# An antibody Fv against the exodeoxyribonuclease 7 small subunit

The target is the small subunit of exodeoxyribonuclease 7 from Chloroflexota, or possibly one domain of it. The site comprises two helical stretches and the loop between them, with hydrophobic side chains lying beside polar and charged ones.

Target sequence: MTQTNERSPGEEYETLYSRLQQIVEQLETGDLPLALALALYEEGVATAEACQRLLDHAALRVRTLMDGGDQSLAMTETDE

Starting antibody: VH: EVQLVQSGAEVKKPGSSVKVSCKASGGTPGVYLYSWVRQAPGQGLEWMGGIITITGTINYAQKFQGRVTITADESTSTAYMELSSLRSEDTAVYYCARLDIVKMGSPSWGQGTLVTVSS VL: NFMLTQPHSVSESPGKTVTISCTRSSGKIGRQSLYWYQQRPGSAPTTVIYRFDKRPSGVPDRFSGSIDSSSNSASLTISGLKTEDEADYYCQSSDDRTIALVFGGGTKLTVL

Predicted starting complex, target first:
């Protein structure tokens, strides 16, 4: 079984973030007809939403690990 | 590099229609502007219209409004141009060109499709 | 709406330098991206300059692009001319609101 070409969530996030930065740069430099700028803005929104979904998933994963960690701390009295 | 491969040459009678395809081989997902440009024998390049794949935004040159239809199929990475009510002066080589609007690099050109309109 | 005007033809000897102009009739040159295409006889156009002055991979560095605000024009400069450079050259820009393309009339380069 080959394990090449699969991206981890961190690698996927970096790819999307780089794409988002590229989109923002093109919009800021401003050589675009309005129709192209609007299409690029829509792609930027979609890319930002994909980034946010990955961040939300990571936050849920961390919260789940913290809850499991609280359980493994053997019924600690602190619930902070 | 992406390669744009167009459908083969066609011979048409006046009054008929032609549909030319433009397939991007090895294409990656992205946001593209496809443009259709024709060149009559001995003449320069003439823009016919274009389509932005993700928004479906279409614009046609006024000269061809009502006779040209441009579409794209993202699942096959293929753009289409259909020209109806053909006349002898529509004899030309029809090119597609593609620009990746996120990268804004060099546009790619298809090899061209000769359409001959004769009685 | 605007026009791009190119000389009909230019000629120069091998090894020399030629400049092909592209003058914009209205609106400032440089507000919209500008491209240069080379078309050899019987062949499709290929891009030699994109976004005013950038070369695609594989285009020799003897090809260069520039703009001049005072004349409202772009220029394609080819130094060290070779016989293989003999071709038609087109400049192209776009409308400021739509995806409409505007081409110059083309310039035939003859290398004598």
């Amino acid at each position: 079984m080959t394990q090449t070409n699969e991206r981890s969530p961190g690698e996927e996030y970096e790819t999307l973030y780089s794409r988002l930065q590229q989109i923002v740069e093109q919009l800021e430099t401003g050589d675009l007809p309005l129709a192209l700028a609007l299409a690029l803005y829509e792609e930027g929104v979609a890319t930002a939403e994909a980034c946010q979904r990955l961040l939300d998933h990571a936050a849920l994963r961390v919260r789940t690990l913290m809850d499991g960690g609280d359980q493994s701390l053997a019924m600690t009295e602190t619930d902070e | 590099e992406v390669q744009l491969v167009q459908s083969g040459a066609e011979v048409k009678k006046p009054g008929s229609s032609v549909k030319v395809s433009c397939k991007a081989s090895g294409g990656t997902p992205g946001v593209y502007l496809y443009s259709w440009v024709r060149q009559a024998p001995g003449q320069g390049l003439e823009w016919m219209g274009g389509i932005i794949t993700i928004t479906g935004t279409i614009n046609y040159a006024q000269k061809f409004q009502g006779r040209v239809t441009i579409t794209a199929d993202e699942s096959t990475s293929t753009a289409y141009m259909e020209l109806s009510s053909l006349r002898s002066e529509d004899t030309a080589v029809y090119y597609c060109a593609r620009l990746d609007i996120v990268k804004m690099g060099s546009p790619s050109w298809g090899q061209g499709t000769l359409v001959t309109v004769s009685s | 709406n605007f026009m791009l005007t190119q000389p009909h033809s230019v000629s120069e000897s091998p090894g020399k330098t030629v400049t092909i102009s592209c003058t914009r009739s209205s609106g400032k040159i440089g507000r919209q991206s500008l491209y240069w295409y080379q078309q050899r006889p019987g062949s499709a156009p290929t891009t030699v300059i994109y976004r005013f002055d950038k070369r695609p991979s594989g285009v020799p560095d003897r090809f260069s692009g520039s703009i001049d605000s005072s004349s409202n024009s772009a220029s394609l400069t080819i130094s060290g001319l070779k016989t293989e450079d003999e071709a038609d050259y087109y400049c192209q820009s776009s409308d400021d609101r739509t995806i409409a393309l505007v081409f110059g009339g083309g310039t035939k380069l003859t290398v004598l």

Numbering runs sequentially along each chain and follows no antibody scheme. On the target, Arg19, Gln22, Ile23, Gln26 and Thr29 line the first helix, Gly30 to Pro33 form the loop, and the site continues along the second helix from Leu34 to Glu43.

All structures and binding effects here are computed, so they are plausible estimates and not measurements. Each variant is compared with its parent, the best design up to that point.

## The light-chain CDR3 and its partners

Does light-chain D96Y compromise recognition of the target? Yes, predicted recognition is severely compromised. Asp96 makes a backbone-to-backbone hydrogen bond with target Leu34, whereas the tyrosine variant cannot be placed reliably on the target. A backbone bond does not explain this sensitivity, but the acidic side chain may help shape the antibody loop.

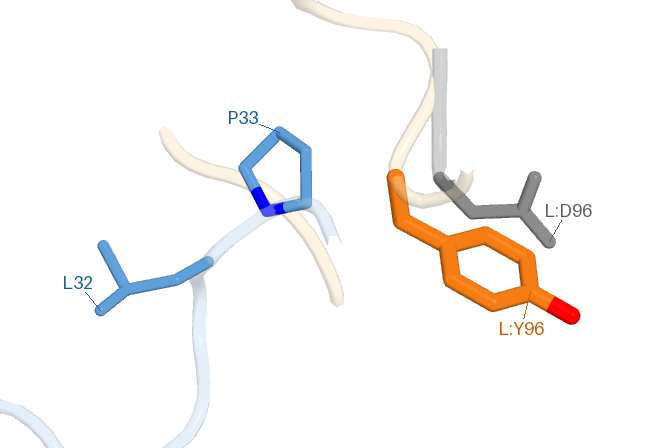
Light-chain D96Y is laid onto the parent's pose, with the old side chain gray, the new one orange, and target Leu32 and Pro33 blue. Throughout, dashed lines are the polar contacts of just the one model drawn; the discussion ignores those that don't recur across predictions.

Does light-chain R97I sacrifice binding strength? No, predicted strength improves, and this variant becomes the parent. Isoleucine keeps arginine's backbone hydrogen bonds to target Leu34 and Ala35, while light-chain Gln32 gains contact with target Pro33. A compact nonpolar residue may suit this hydrophobic end of the helix better than a long, charged one.

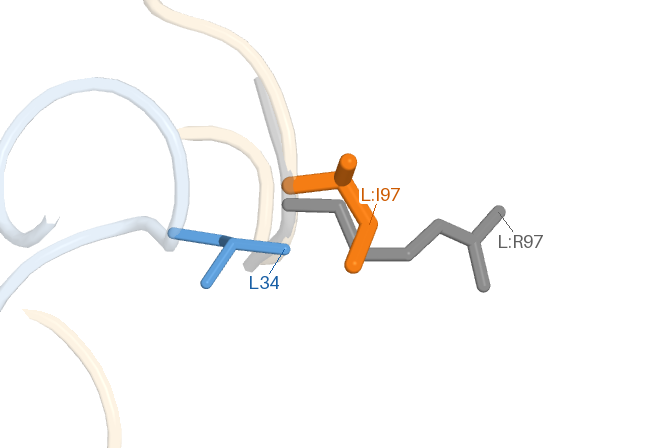
Light-chain R97I is shown with target Leu34.

Can heavy-chain V102I with light-chain R31K and Q32R be regarded as beneficial for engagement of the target? No, the set is predicted to be inconsequential, and the parent stays. In the heavy-chain CDR3, Ile102 trades target Arg19 for Leu40, keeping Ile23 and a backbone bond to Gln26. In the light-chain CDR1, Lys31 remains peripheral and Arg32 reaches target Leu32 as well as Pro33. Light-chain Ile99 also settles against target Leu36, but these shifts bring no evident net gain.

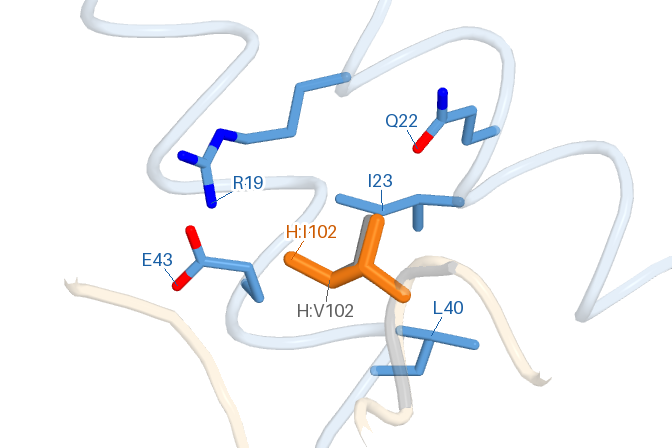
Heavy-chain V102I is shown with target Arg19, Gln22, Ile23, Leu40 and Glu43.

Do heavy-chain L33M and I52V with light-chain I97Y compromise recognition? Yes, modelled recognition suffers. Heavy-chain Met33 meets target Leu36 as leucine does, and light-chain Tyr97 keeps its backbone bonds while adding packing against target Leu34. Heavy-chain Val52, however, only grazes target Leu36 and Ala39, which isoleucine covers. That shortening is a plausible cause, though it is not tested alone.

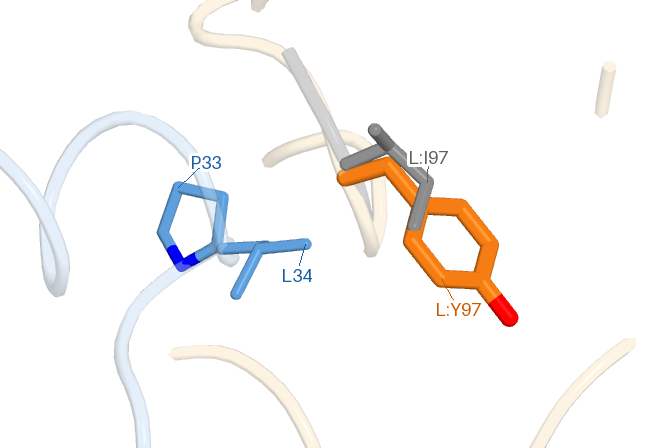
Light-chain I97Y is shown with target Pro33 and Leu34.

Does light-chain D96I sacrifice binding strength? Yes, a large loss is predicted. The parent's Asp96 bonds to the backbone of target Leu34, but with isoleucine no dependable binding arrangement emerges. An aromatic and a branched hydrophobic residue thus fare alike, suggesting a need for polarity or negative charge here.

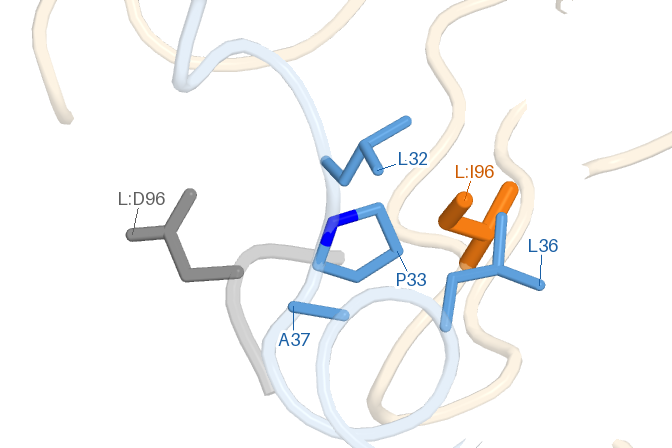
Light-chain D96I is laid onto the parent's pose beside target Leu32, Pro33, Leu36 and Ala37.

Can light-chain I99N be regarded as beneficial for engagement? No, it is predicted to be highly detrimental. Ile99 only brushes target Ala35 and Leu36 in the parent, yet asparagine leaves the antibody's placement uncertain. Such light contact hardly explains the loss, although a polar amide may be costly in these nonpolar surroundings.

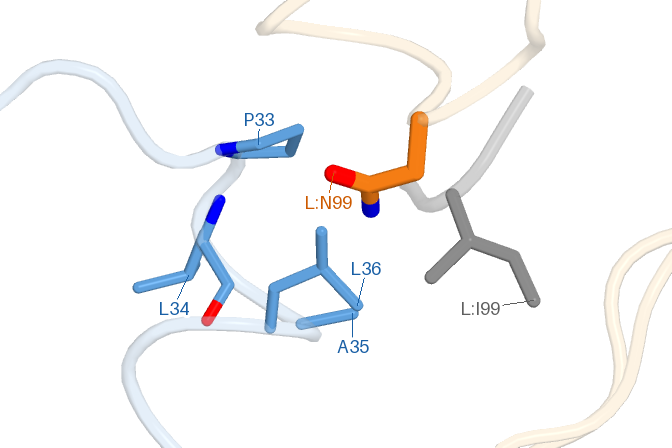
Light-chain I99N is shown with target Pro33, Leu34, Ala35 and Leu36.

Does light-chain S94A compromise recognition? Yes, computed recognition falls sharply. Ser94 lies just within reach of target Pro33, and the alanine variant yields no trustworthy complex. Alanine lacks only the hydroxyl, so that group may support the antibody loop. The target contacts alone offer no explanation.

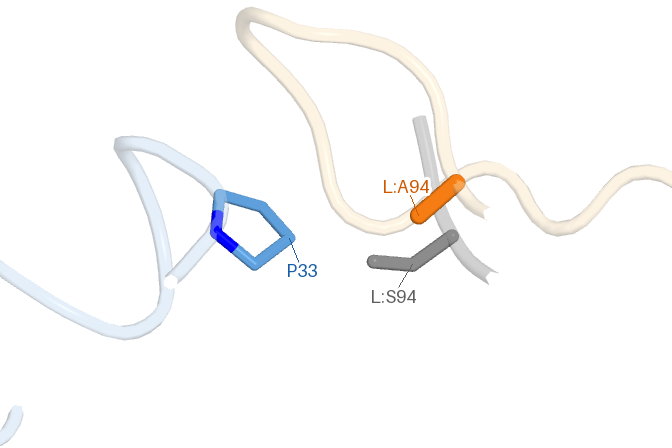
Light-chain S94A is shown with target Pro33.

## The heavy chain along the helices

Does heavy-chain V31L sacrifice binding strength? No, strength is expected to improve, and the substitution is carried forward. Val31, in CDR1, rests against target Glu43, whereas leucine also reaches Ala39 and Leu40. Heavy-chain Val102 gains contact with target Gln22, and light-chain Ile99 with target Leu36. Leucine's extra length appears to fill space along the second helix.

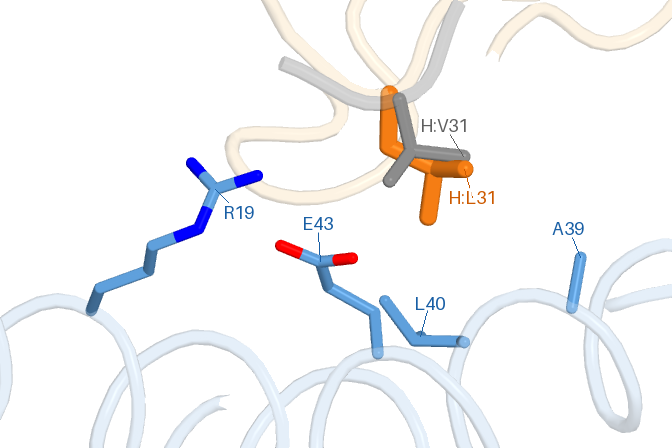
Heavy-chain V31L is shown with target Arg19, Ala39, Leu40 and Glu43.

Can heavy-chain I54K and V102I with light-chain D96E be regarded as beneficial for engagement? Yes, a benefit is predicted, and all three pass into the new parent. In the heavy-chain CDR2, Ile54 scarcely meets target Glu43, while lysine forms a salt bridge with it. Heavy-chain Ile102 keeps valine's contacts and adds the same glutamate. Light-chain Glu96 preserves both the negative charge and the backbone bond to target Leu34. The salt bridge is an attractive explanation, but no variant isolates it.

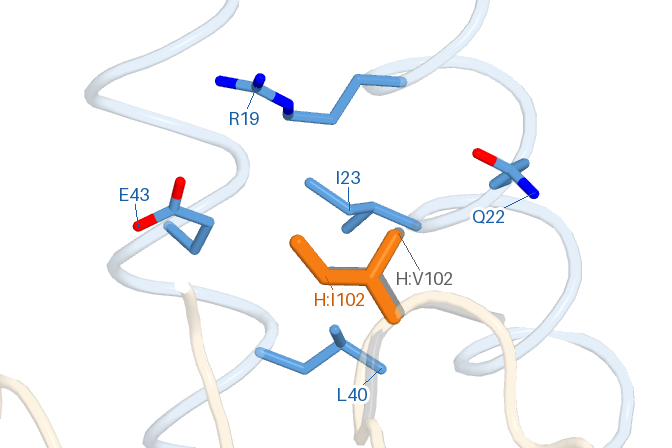
Heavy-chain V102I is shown among target Arg19, Gln22, Ile23, Leu40 and Glu43.

## Around target Gln26 and Asp31, and across to the second helix

Does light-chain R51T compromise recognition? Yes, predicted recognition is compromised. Arg51, in CDR2, hydrogen-bonds to target Gln26 and forms a salt bridge with target Asp31. Threonine hardly reaches Asp31, and light-chain Ser33 loses a hydrogen bond to that residue's backbone. A short, neutral side chain seems unable to replace arginine's reach and charge.

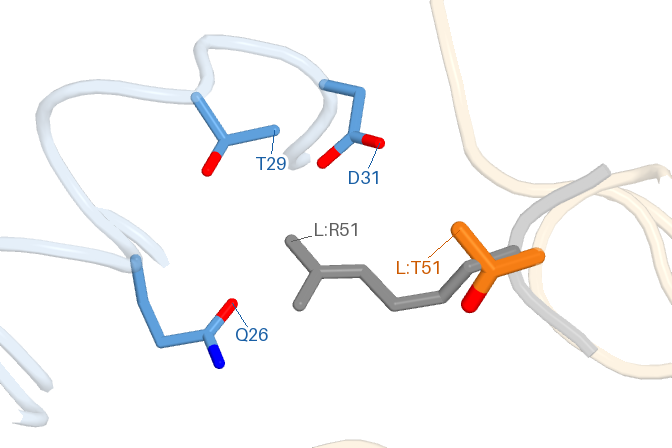
Light-chain R51T is shown with target Gln26, Thr29 and Asp31.

Does heavy-chain I52M with light-chain R51V and I97Y sacrifice binding strength? Yes, much of the modelled strength is sacrificed. Heavy-chain Met52 keeps target Ala39 but loses Leu36. Light-chain Val51 gives up arginine's bonds to target Gln26 and Asp31, and light-chain Ser33 also loses a bond to Asp31. Light-chain Tyr97 still lies against target Leu34 but keeps a backbone bond only to Ala35. New packing of heavy-chain Lys54 against target Glu43, and of light-chain Ser94 against target Pro33, apparently cannot offset these combined losses.

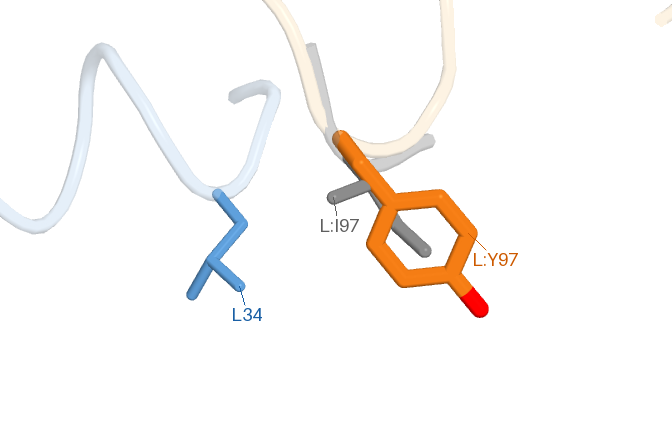
Light-chain I97Y is shown with target Leu34.

Can heavy-chain L31M, T55L and M104N be regarded as beneficial for engagement? No, together they are predicted to be very detrimental. Met31 loses target Leu40, while Leu55 meets target Ala39 as threonine does. In CDR3, Asn104 exchanges methionine's contact with target Leu32 for hydrogen bonds to Gln26 and Asp31. Meanwhile, heavy-chain Ile102 and light-chain Arg51 lose their bonds to target Gln26. The new polar contacts may displace better ones, though no single substitution can be blamed.

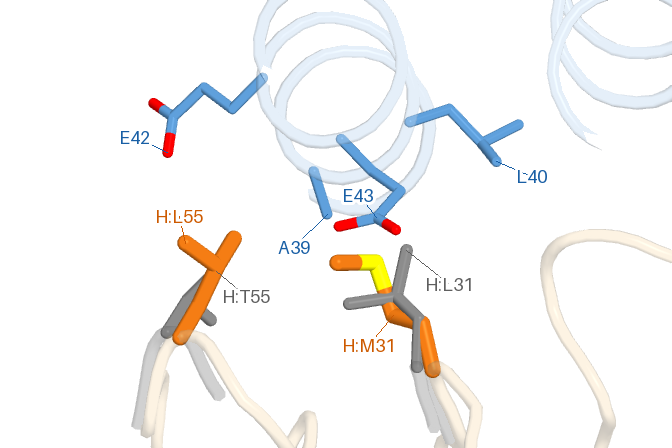
Heavy-chain L31M and T55L are shown with target Ala39, Leu40, Glu42 and Glu43.

Does light-chain R51I compromise recognition? Yes, computed recognition declines. Isoleucine makes only glancing contact with target Asp31, replacing arginine's salt bridge there and its hydrogen bond to target Gln26. Hydrophobic bulk appears to be no substitute for pairing with these polar groups.

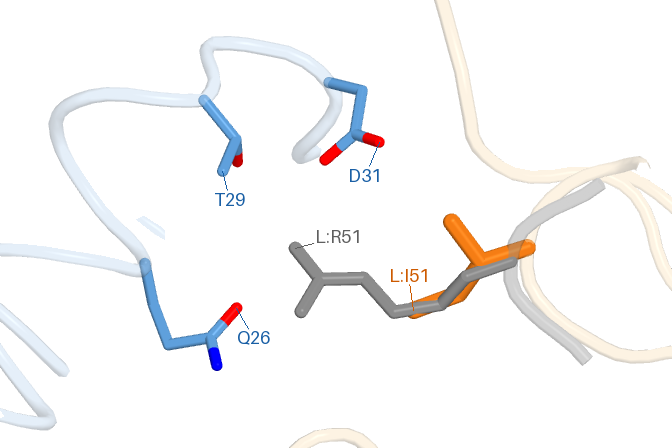
Light-chain R51I is shown with target Gln26, Thr29 and Asp31.

Does light-chain R31K sacrifice binding strength? No, predicted strength is about the same, and the parent is retained. Arginine and lysine both skim target Gly30, Asp31 and Leu32. Exchanging one positive side chain for another at the edge of the interface probably disturbs little.

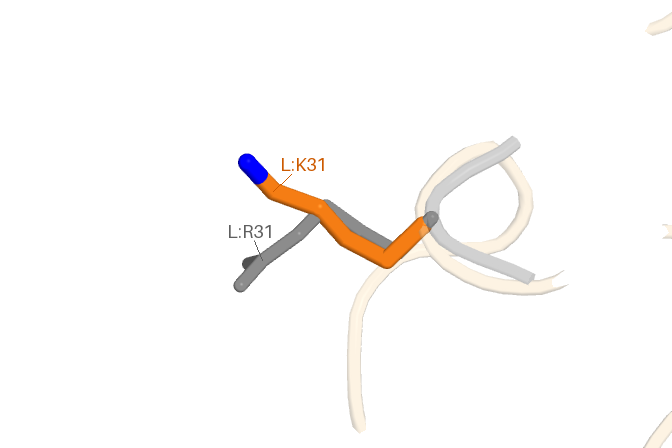
Light-chain R31K is shown with no target residue close enough to be drawn.

Can heavy-chain L31T, L33W and I102S be regarded as beneficial for engagement? No, the modelled effect is strongly detrimental. Thr31 hydrogen-bonds to target Glu43 but loses leucine's packing along the second helix, while Trp33 keeps contact with target Leu36. Ser102 retains only faint contacts where isoleucine sits against target Arg19, Gln22, Ile23 and Glu43. The backbone bonds from heavy-chain positions 102 and 103 to target Gln26 disappear, as does the salt bridge of heavy-chain Lys54. Lost nonpolar surface probably contributes, though tryptophan's bulk may also matter.

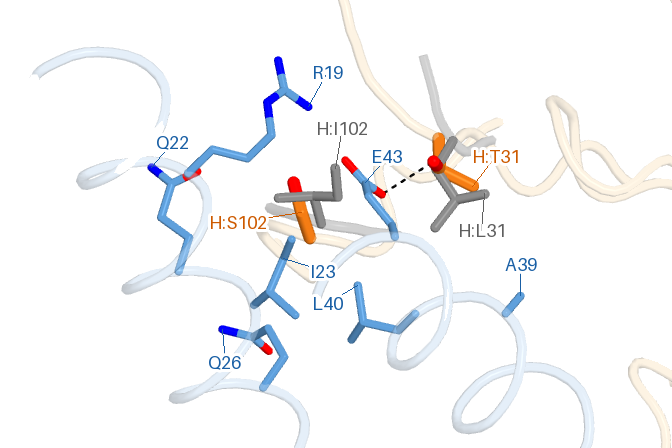
Heavy-chain I102S and L31T are shown with target Arg19, Gln22, Ile23, Gln26, Ala39, Leu40 and Glu43.

Does light-chain F52Y compromise recognition? No, predicted recognition is essentially unaffected, and the parent stays. Phe52, in CDR2, is only marginally in touch with target Asp31, and tyrosine has no consistent target contact. The added hydroxyl seems to have little to gain or disturb.

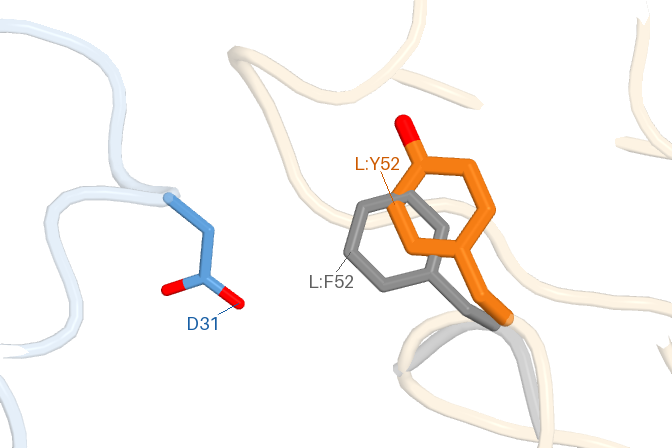
Light-chain F52Y is shown with target Asp31.

Does heavy-chain M104D sacrifice binding strength? Yes, strength is expected to fall. Met104 lies against target Gln26 and Leu32. Aspartate hydrogen-bonds to Gln26, but loses Leu32 and brings a negative charge near target Asp31. Target Gln26 also gains a backbone bond from heavy-chain Ile101, while losing its bonds to heavy-chain Ile102 and Lys103 and light-chain Arg51. Repulsion and lost contacts plausibly outweigh the gains, which include heavy-chain Ile102 reaching target Leu40.

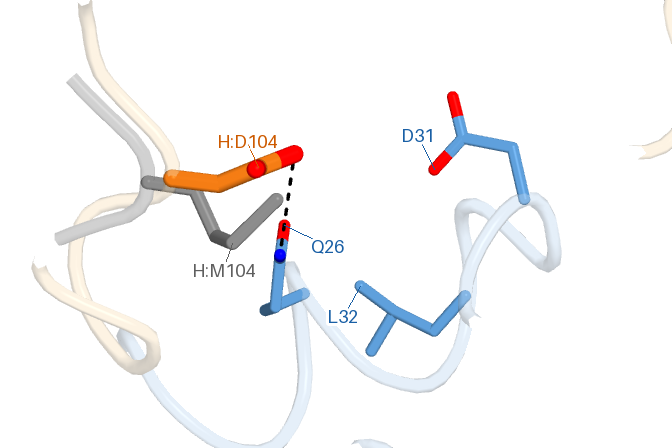
Heavy-chain M104D is shown with target Gln26, Asp31 and Leu32.

Can heavy-chain K54N with light-chain S33N and R51H be regarded as beneficial for engagement? No, the combination is predicted to be detrimental. Heavy-chain Asn54 loses the salt bridge to target Glu43. Light-chain Asn33 keeps serine's bonds to the backbone of target Asp31 but not to its side chain, and light-chain His51 makes no lasting target contact in place of arginine's. Losing positive partners for both acidic residues is a likely cause, but the individual effects cannot be separated.

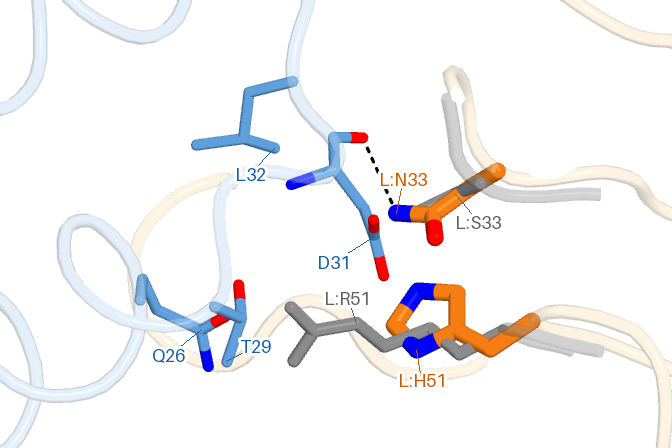
Light-chain S33N and R51H are shown with target Gln26, Thr29, Asp31 and Leu32.

## The whole interface

The best design in the series carries heavy-chain V31L, I54K and V102I with light-chain D96E and R97I. It is predicted to bind far better than the starting antibody, with moderate confidence in the modelled interface.

Final antibody: VH: EVQLVQSGAEVKKPGSSVKVSCKASGGTPGLYLYSWVRQAPGQGLEWMGGIITKTGTINYAQKFQGRVTITADESTSTAYMELSSLRSEDTAVYYCARLDIIKMGSPSWGQGTLVTVSS VL: NFMLTQPHSVSESPGKTVTISCTRSSGKIGRQSLYWYQQRPGSAPTTVIYRFDKRPSGVPDRFSGSIDSSSNSASLTISGLKTEDEADYYCQSSDEITIALVFGGGTKLTVL

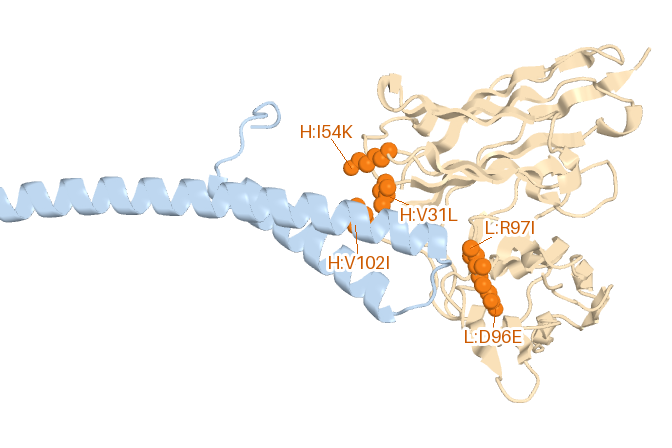
The final complex shows the target in pale blue and the antibody in pale orange, with side chains that differ from the start as orange spheres.

The predictions favor nonpolar side chains with enough reach to cover the helices. Heavy-chain Leu31 spans target Ala39, Leu40 and Glu43, and heavy-chain Ile102 lies along the first helix. Heavy-chain Leu33, Ile52 and Ile101 join light-chain Ile99 around target Leu36, while heavy-chain Met104 covers target Gln26 and Leu32.

They also favor complementary partners for the polar groups. Light-chain Arg51 at target Gln26 and Asp31 has the clearest support, while light-chain Ser33 at target Asp31 and heavy-chain Lys54 at target Glu43 are tested only in combinations. The light-chain CDR3, which bonds to the backbone of target Leu34 and Ala35, does best with Ser94, an acidic residue at 96, and isoleucine at 97 and 99.

The predictions argue against hydrophobic residues at light-chain 96, asparagine at light-chain 99, shorter uncharged residues at light-chain 51, and aspartate at heavy-chain 104 beside target Asp31. Small polar residues at heavy-chain 31 and 102 are also suspect. Sparse contact does not guarantee freedom to substitute: light-chain positions 31 and 52 accept conservative changes, but removing the hydroxyl of light-chain Ser94 carries a large predicted cost.